# Designing a nanobody against a DUF2087 protein

The target is a DUF2087 domain-containing protein from Bacillota bacterium.

Target sequence: MMDLLRQELKDYMDSEDRLLVWPCGRRYRDLALEYIASKFETGRSYTLQEVNAIINRFHSFDQAAMLRSELFENGLLDCTSDGSEYWKVGP

Starting nanobody, numbered sequentially along the chain: QVQLQESGGGLVQAGGSLRLSCVASGRTSGDYQDVWFRQAPGKERKFVAAIHDGKTNYAESVKGRFTISRDNAKNTVHLQMNSLKPEDTAVYYCHSQLFNSSDDYWGKGTQVTVSS

Structure prediction before any mutation:
């Protein structure tokens, strides 16, 4: 899974595993979101700041808030109603 | 409605420079990500450089040699290409997207050929 995601996204990434651009088109955006979601551990709780820190480690176009919203809207992360706690959505 | 037109391509010797331009017409104001891609014959289109909100990113193969910039007053994005190599030979495409939107636009491309 991880190697396939990285291979599909290779032309959008640097040598430090960071996405360089928000990809064009739904397919590559979905792959980019799956890639970022893969960096979260199932069964762990994260603060907003911890979520942003993980997202910022794996992209370089300064859009952690947008990416976090996309992860939530695509069902890859979930959160409490007040946004104080996030977790990875399991299978 | 939105149209992107590239210019500035051509034939150049290795080690030379070219400056590409991409002029957008019919584009509403907004928060745009502008990107240069290139496509060599028989290969997939590959990312070269991007600019959004003043921040730039480059493919590793061009970092330090190419510079992307944007002139908002002229609705134009530039790619300054220095120290050109035969491997840089490709059709260069500009791409513009209203950030975090499904609306995107492509230019028709401009040929860059670098001879050894």
């Amino acid at each position: 899974m991880m190697d396939l995601l990285r291979q599909e996204l290779k032309d959008y990434m640097d040598s430090e595993d960071r996405l360089l651009v928000w990809p064009c088109g739904r397919r590559y955006r979905d792959l980019a979101l799956e890639y970022i979601a893969s960096k979260f551990e199932t069964g762990r709780s994260y603060t907003l700041q911890e979520v942003n820190a993980i997202i910022n480690r794996f992209h370089s176009f300064d859009q952690a808030a947008m990416l976090r919203s996309e992860l939530f809207e695509n069902g890859l992360l979930d959160c409490t109603s007040d946004g104080s706690e996030y977790w990875k959505v399991g299978p | 409605q939105v149209q992107l037109q590239e210019s500035g391509g051509g034939l150049v010797q290795a080690g030379g420079s070219l400056r590409l331009s991409c002029v957008a017409s019919g584009r509403t104001s907004g928060d745009y990500q502008d990107v240069w891609f290139r496509q060599a014959p028989g290969k997939e289109r590959k990312f070269v450089a991007a600019i959004h909100d003043g921040k730039t990113n480059y493919a590793e193969s061009v970092k330090g040699r190419f510079t992307i910039s944007r002139d908002n007053a002229k609705n134009t994005v530039h790619l300054q290409m220095n120290s050109l190599k035969p491997e840089d030979t490709a059709v260069y495409y500009c791409h513009s997207q209203l950030f975090n939107s499904s609306d995107d636009y492509w230019g028709k491309g401009t040929q860059v050929t670098v001879s050894s």

All structures and binding outcomes here were computed by a model, and none was measured.

## The CDR3 and CDR2 loops

The first variant carried D104E in CDR3, where D104 grazed target C24. The mutation seemed to leave predicted affinity where it was, so the starting design remained the parent, the best design so far. The longer glutamate also reached target G25, but its contacts stayed marginal.

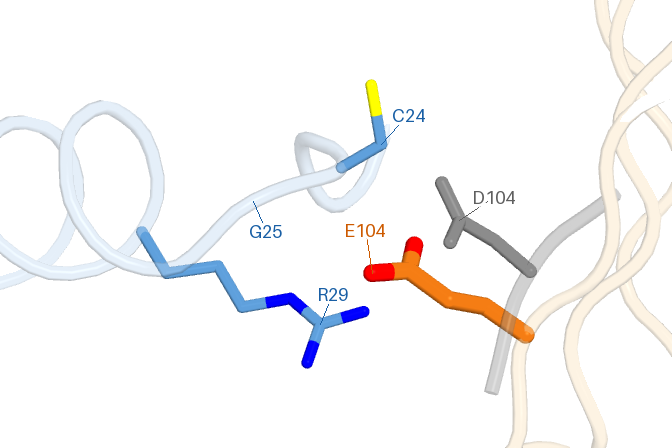
D104E near target C24, G25 and R29, with the old side chain gray, the new one orange and target residues blue. Each close-up shows one of several predicted models, with close polar atoms joined by dashes; some don't hold up in repeat predictions, and the text doesn't count them.

N57S shortened a CDR2 residue that lay against target L20 and hydrogen-bonded to the L20 backbone and to both the backbone and side chain of S60. Versus the parent, this was predicted to be an equally good binder, and it was not kept. Its pose was too uncertain to show whether serine preserved those bonds.

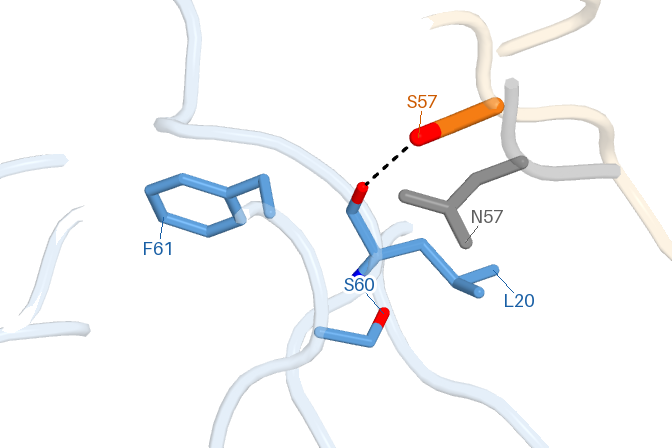
N57S with target L20, S60 and F61.

N100I placed a branched hydrocarbon in CDR3, where asparagine rested on target M66. In silico, affinity was on par with the parent, which stayed. No reliable pose emerged, so the contacts offered no explanation.

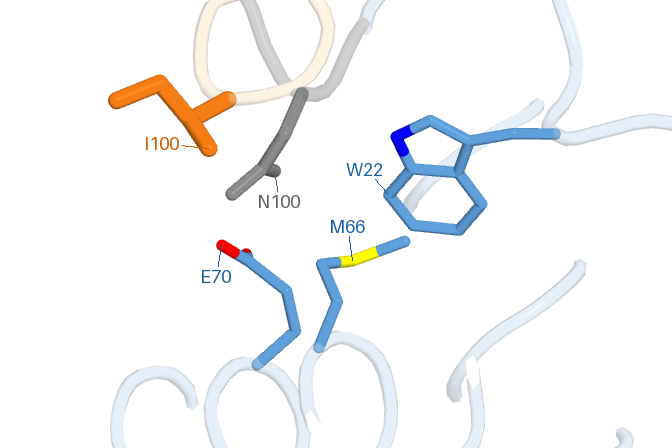
N100I with target W22, M66 and E70.

S101N altered a residue whose backbone hydrogen-bonded to target R29. Predicted affinity appeared unchanged, and serine was retained. Asparagine made the same bond, as one might expect when the main chain supplies the contact.

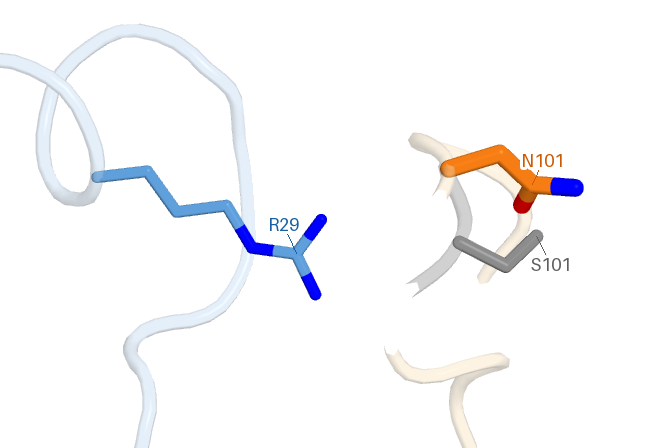
S101N beside target R29.

Y58F removed a hydroxyl from a CDR2 residue that only brushed target L20. The variant was predicted to bind about as well as the parent and was set aside. Phenylalanine brushed L20 too, suggesting that the hydroxyl contributed little.

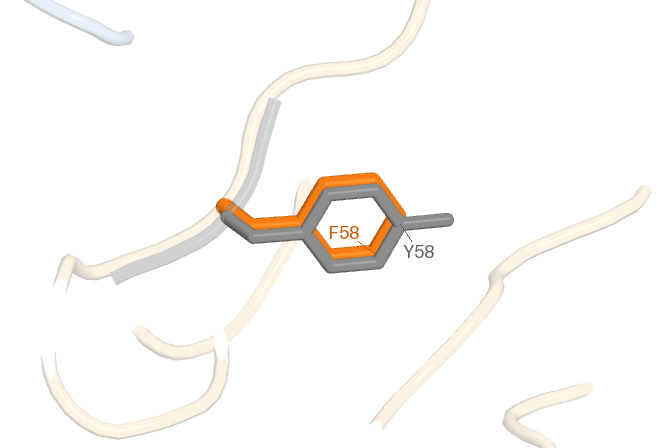
Y58F, with no target residue near enough to be drawn.

N100G deleted the side chain that rested on target M66. Computed affinity improved greatly, and this variant became the parent. Glycine hardly reached M66, but binder D31 gained a hydrogen bond to target Q63, binder F37 settled on target C24, and binder E44 no longer sat near the like-charged target D11. Glycine's small size and backbone freedom may have let the whole nanobody seat better.

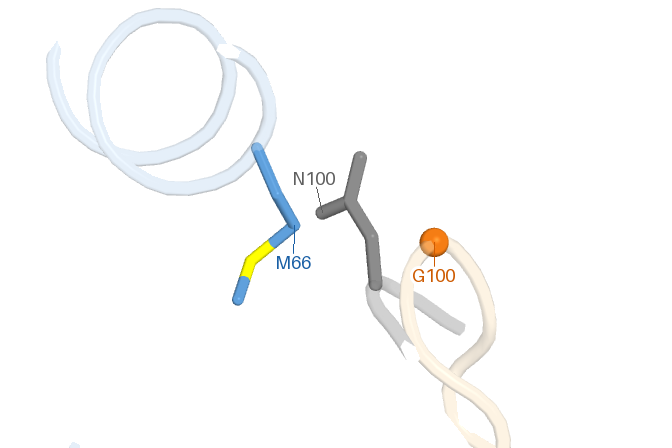
N100G near target M66, with the old binder superimposed on the new pose.

H52L replaced a CDR2 histidine that, in this parent, hydrogen-bonded to the backbone of target F61. The mutation lowered predicted affinity and was dropped. Leucine lay against target Q63, while the bond from binder D31 to Q63 and the packing of binder F99 on F61 disappeared. A nonpolar group may have disturbed this polar edge.

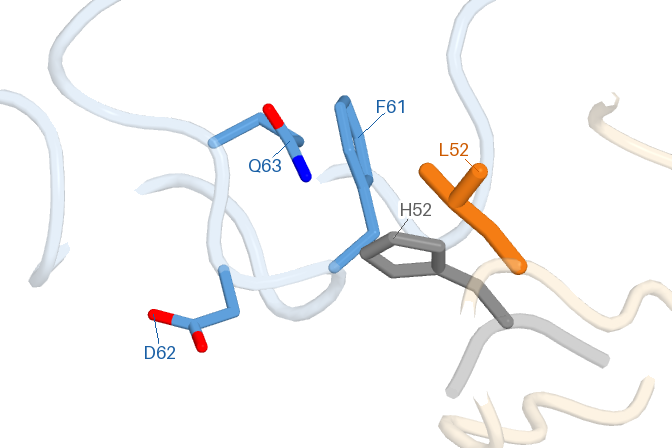
H52L with target F61, D62 and Q63.

## Around target R29, M66 and S60

Q97N took a methylene from a CDR3 glutamine that lay against target W22 and hydrogen-bonded to R29. Versus the parent, the variant was predicted to be the stronger binder, and it was carried forward with N100G. Asparagine made only faint contact with either residue, so direct contacts did not explain the gain. A shorter amide may simply have fitted the space better.

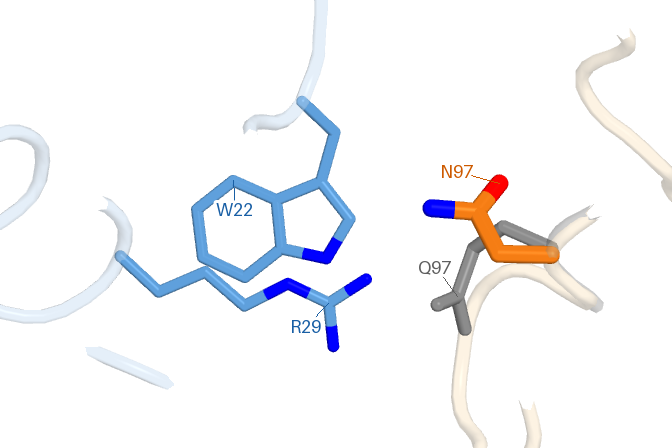
Q97N with target W22 and R29.

G100K put a long, positive side chain where glycine skimmed target M66. In silico, affinity declined sharply, and glycine stayed. Lysine formed salt bridges with target E70 and E73, but binder D31 lost its bond to target Q63 and binder Q33 its packing on target V21. The seating that glycine allowed was probably worth more than the new charge pairs.

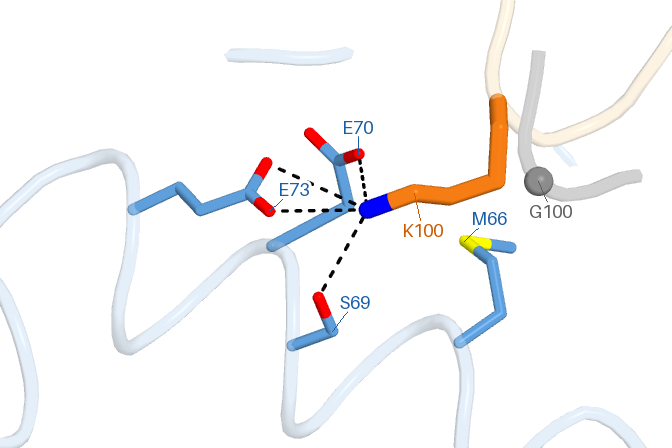
G100K with target M66, S69, E70 and E73.

N57R exchanged the asparagine bonded to target L20 and S60 for arginine. Predicted affinity fell far below the parent's, and the mutation was discarded. The pose could not be placed reliably. Since serine had been tolerated in an earlier parent, bulk or charge was a likelier cause than the loss of asparagine itself.

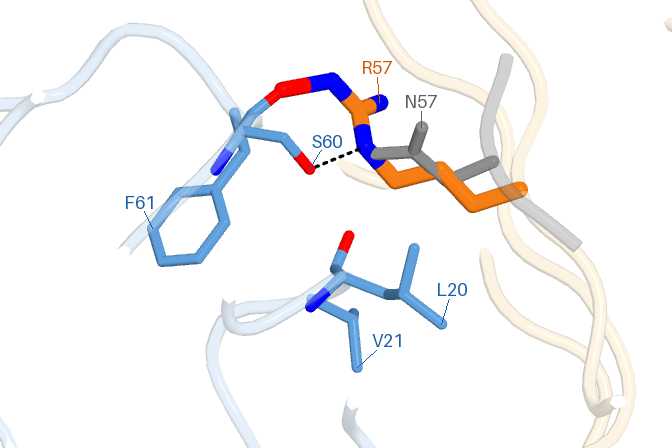
N57R with target L20, V21, S60 and F61.

## Target C24 to R29, and the F61 edge

D104E was tried again, now alongside N100G and Q97N, with D104 lightly touching target C24 and R29. This variant was predicted to bind more tightly than the parent and replaced it. Glutamate packed against C24 and R29, hydrogen-bonded to the G25 backbone and formed a salt bridge with R29. Its extra reach apparently became useful once the loop had changed, though which earlier mutation enabled this was not isolated.

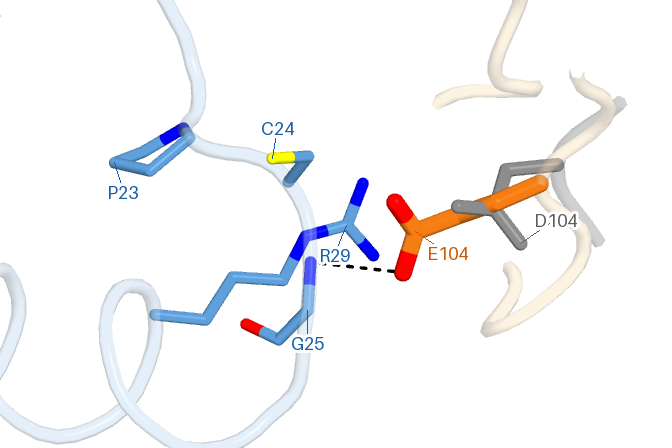
D104E with target P23, C24, G25 and R29.

H52L was also revisited, in a parent whose histidine only grazed target F61 and Q63. Computed affinity declined, so H52 remained. Leucine again lay on Q63, binder D31 again lost its bond to that residue, and binder E44 came close to target D11. With no histidine hydrogen bond to lose this time, disruption around Q63 looked like the common cause.

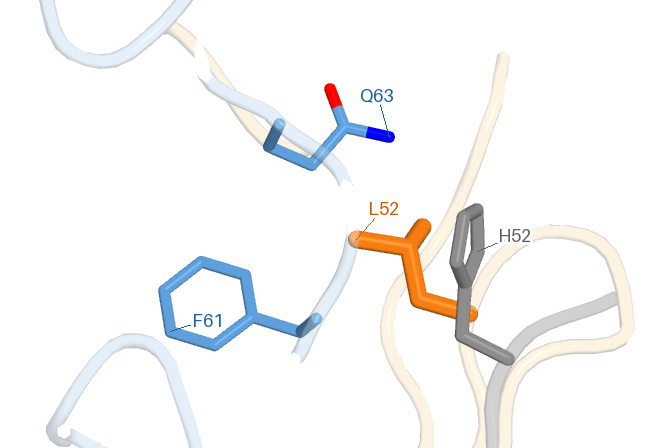
H52L with target F61 and Q63.

E104K reversed the charge of the residue that contacted target C24 and G25 and paired with R29. The mutation left predicted affinity much lower and was not adopted. Lysine kept only a glancing contact with G25, and new bonds from binder H52 and N97 to the target backbone did not compensate. Losing the salt bridge and bringing a cation toward R29 probably both hurt.

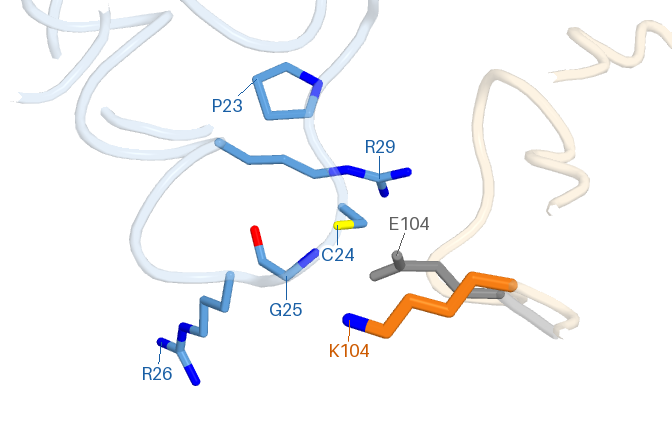
E104K with target P23, C24, G25, R26 and R29.

S102T added a methyl group to a CDR3 serine at the fringe of target R29. The variant was predicted to bind as well as the parent, which was retained. Threonine was just as peripheral, so the methyl probably had little to engage.

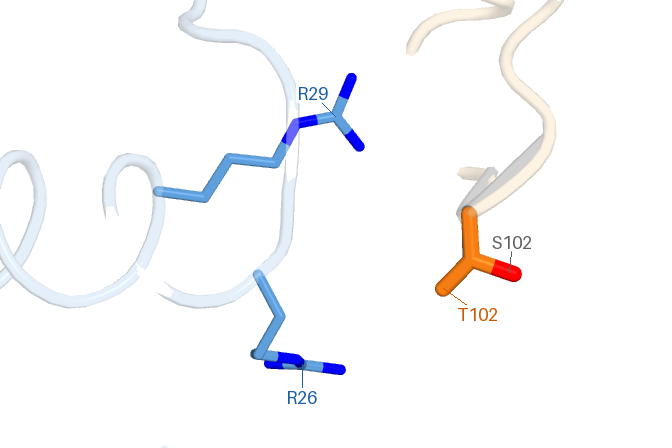
S102T with target R26 and R29.

N97V made the residue lightly touching target W22 and R29 nonpolar and branched. In silico, affinity dropped steeply, and asparagine stayed. Valine's own contacts were similarly faint, but binder E104 lost its packing on target C24 and its bond to the G25 backbone. Position 97 therefore seemed to act indirectly, perhaps by shaping CDR3.

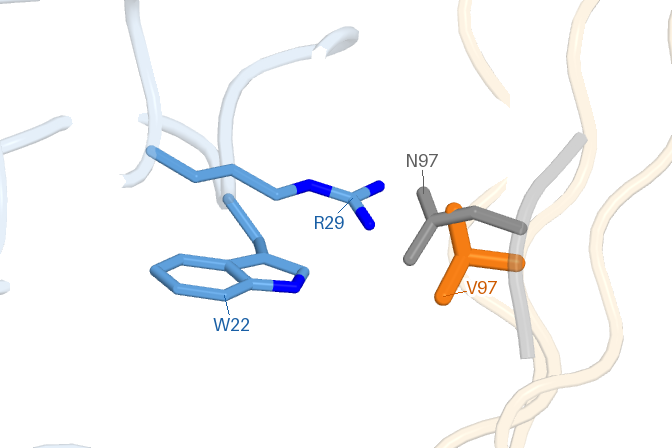
N97V with target W22 and R29.

N97R placed a long cation at the same site beside target W22 and R29. Predicted affinity was far lower, and the parent was kept. Arginine lay against W22 but brought its charge close to R29. Binder E104 lost the same contacts as with valine, and binder N57 lost its bond to the target S60 backbone. Repulsion probably added to a poorly fitting loop.

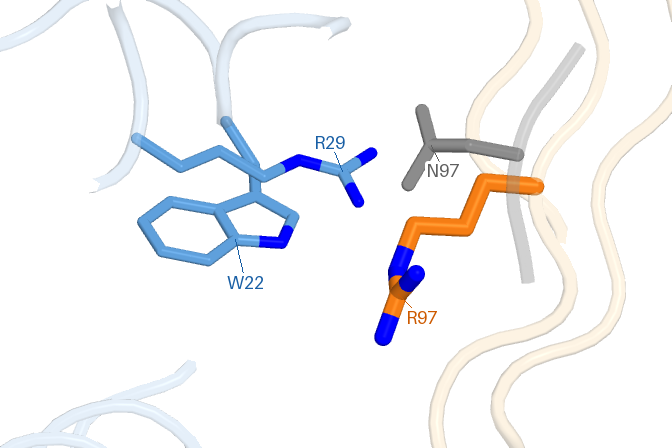
N97R with target W22 and R29.

## What the target wants from a binder

The best design combined N100G, Q97N and D104E. It had a confidently modelled interface and was predicted to bind far more strongly than the starting nanobody.

Best design: QVQLQESGGGLVQAGGSLRLSCVASGRTSGDYQDVWFRQAPGKERKFVAAIHDGKTNYAESVKGRFTISRDNAKNTVHLQMNSLKPEDTAVYYCHSNLFGSSDEYWGKGTQVTVSS

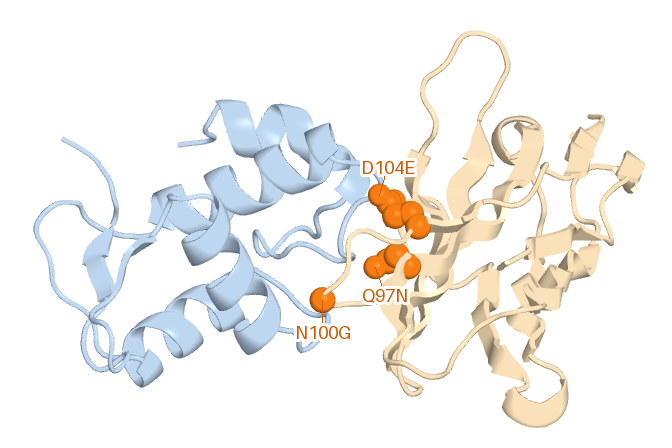
The whole final complex, with the target pale blue, the binder pale orange and side chains that differ from the start as orange spheres.

The modelled interface rested on nonpolar packing. Binder V35, F47 and A50 covered target V21, binder F37, H95 and W106 surrounded target C24, and binder F99 lay against target W22, F61, Q63 and M66. Hydrogen bonds joined binder D31 to target Q63, binder Q33 to the target W22 backbone, and binder E44 to target Y28. These binder positions were never mutated, so their importance is inferred from structure alone.

The predictions favor glycine at binder position 100, a short amide at 97 and, with those in place, glutamate at 104 to reach target G25 and R29. They also favor keeping histidine at 52 and a small polar residue at 57, beside target L20 and S60. Conservative changes at 58, 101 and 102 made little predicted difference.

The predictions argue against positive charge at 97 or 104 near target R29, long basic side chains at 57 or 100, valine at 97 and leucine at 52. A new contact, even a salt bridge, was no guarantee of better computed binding when contacts elsewhere were lost.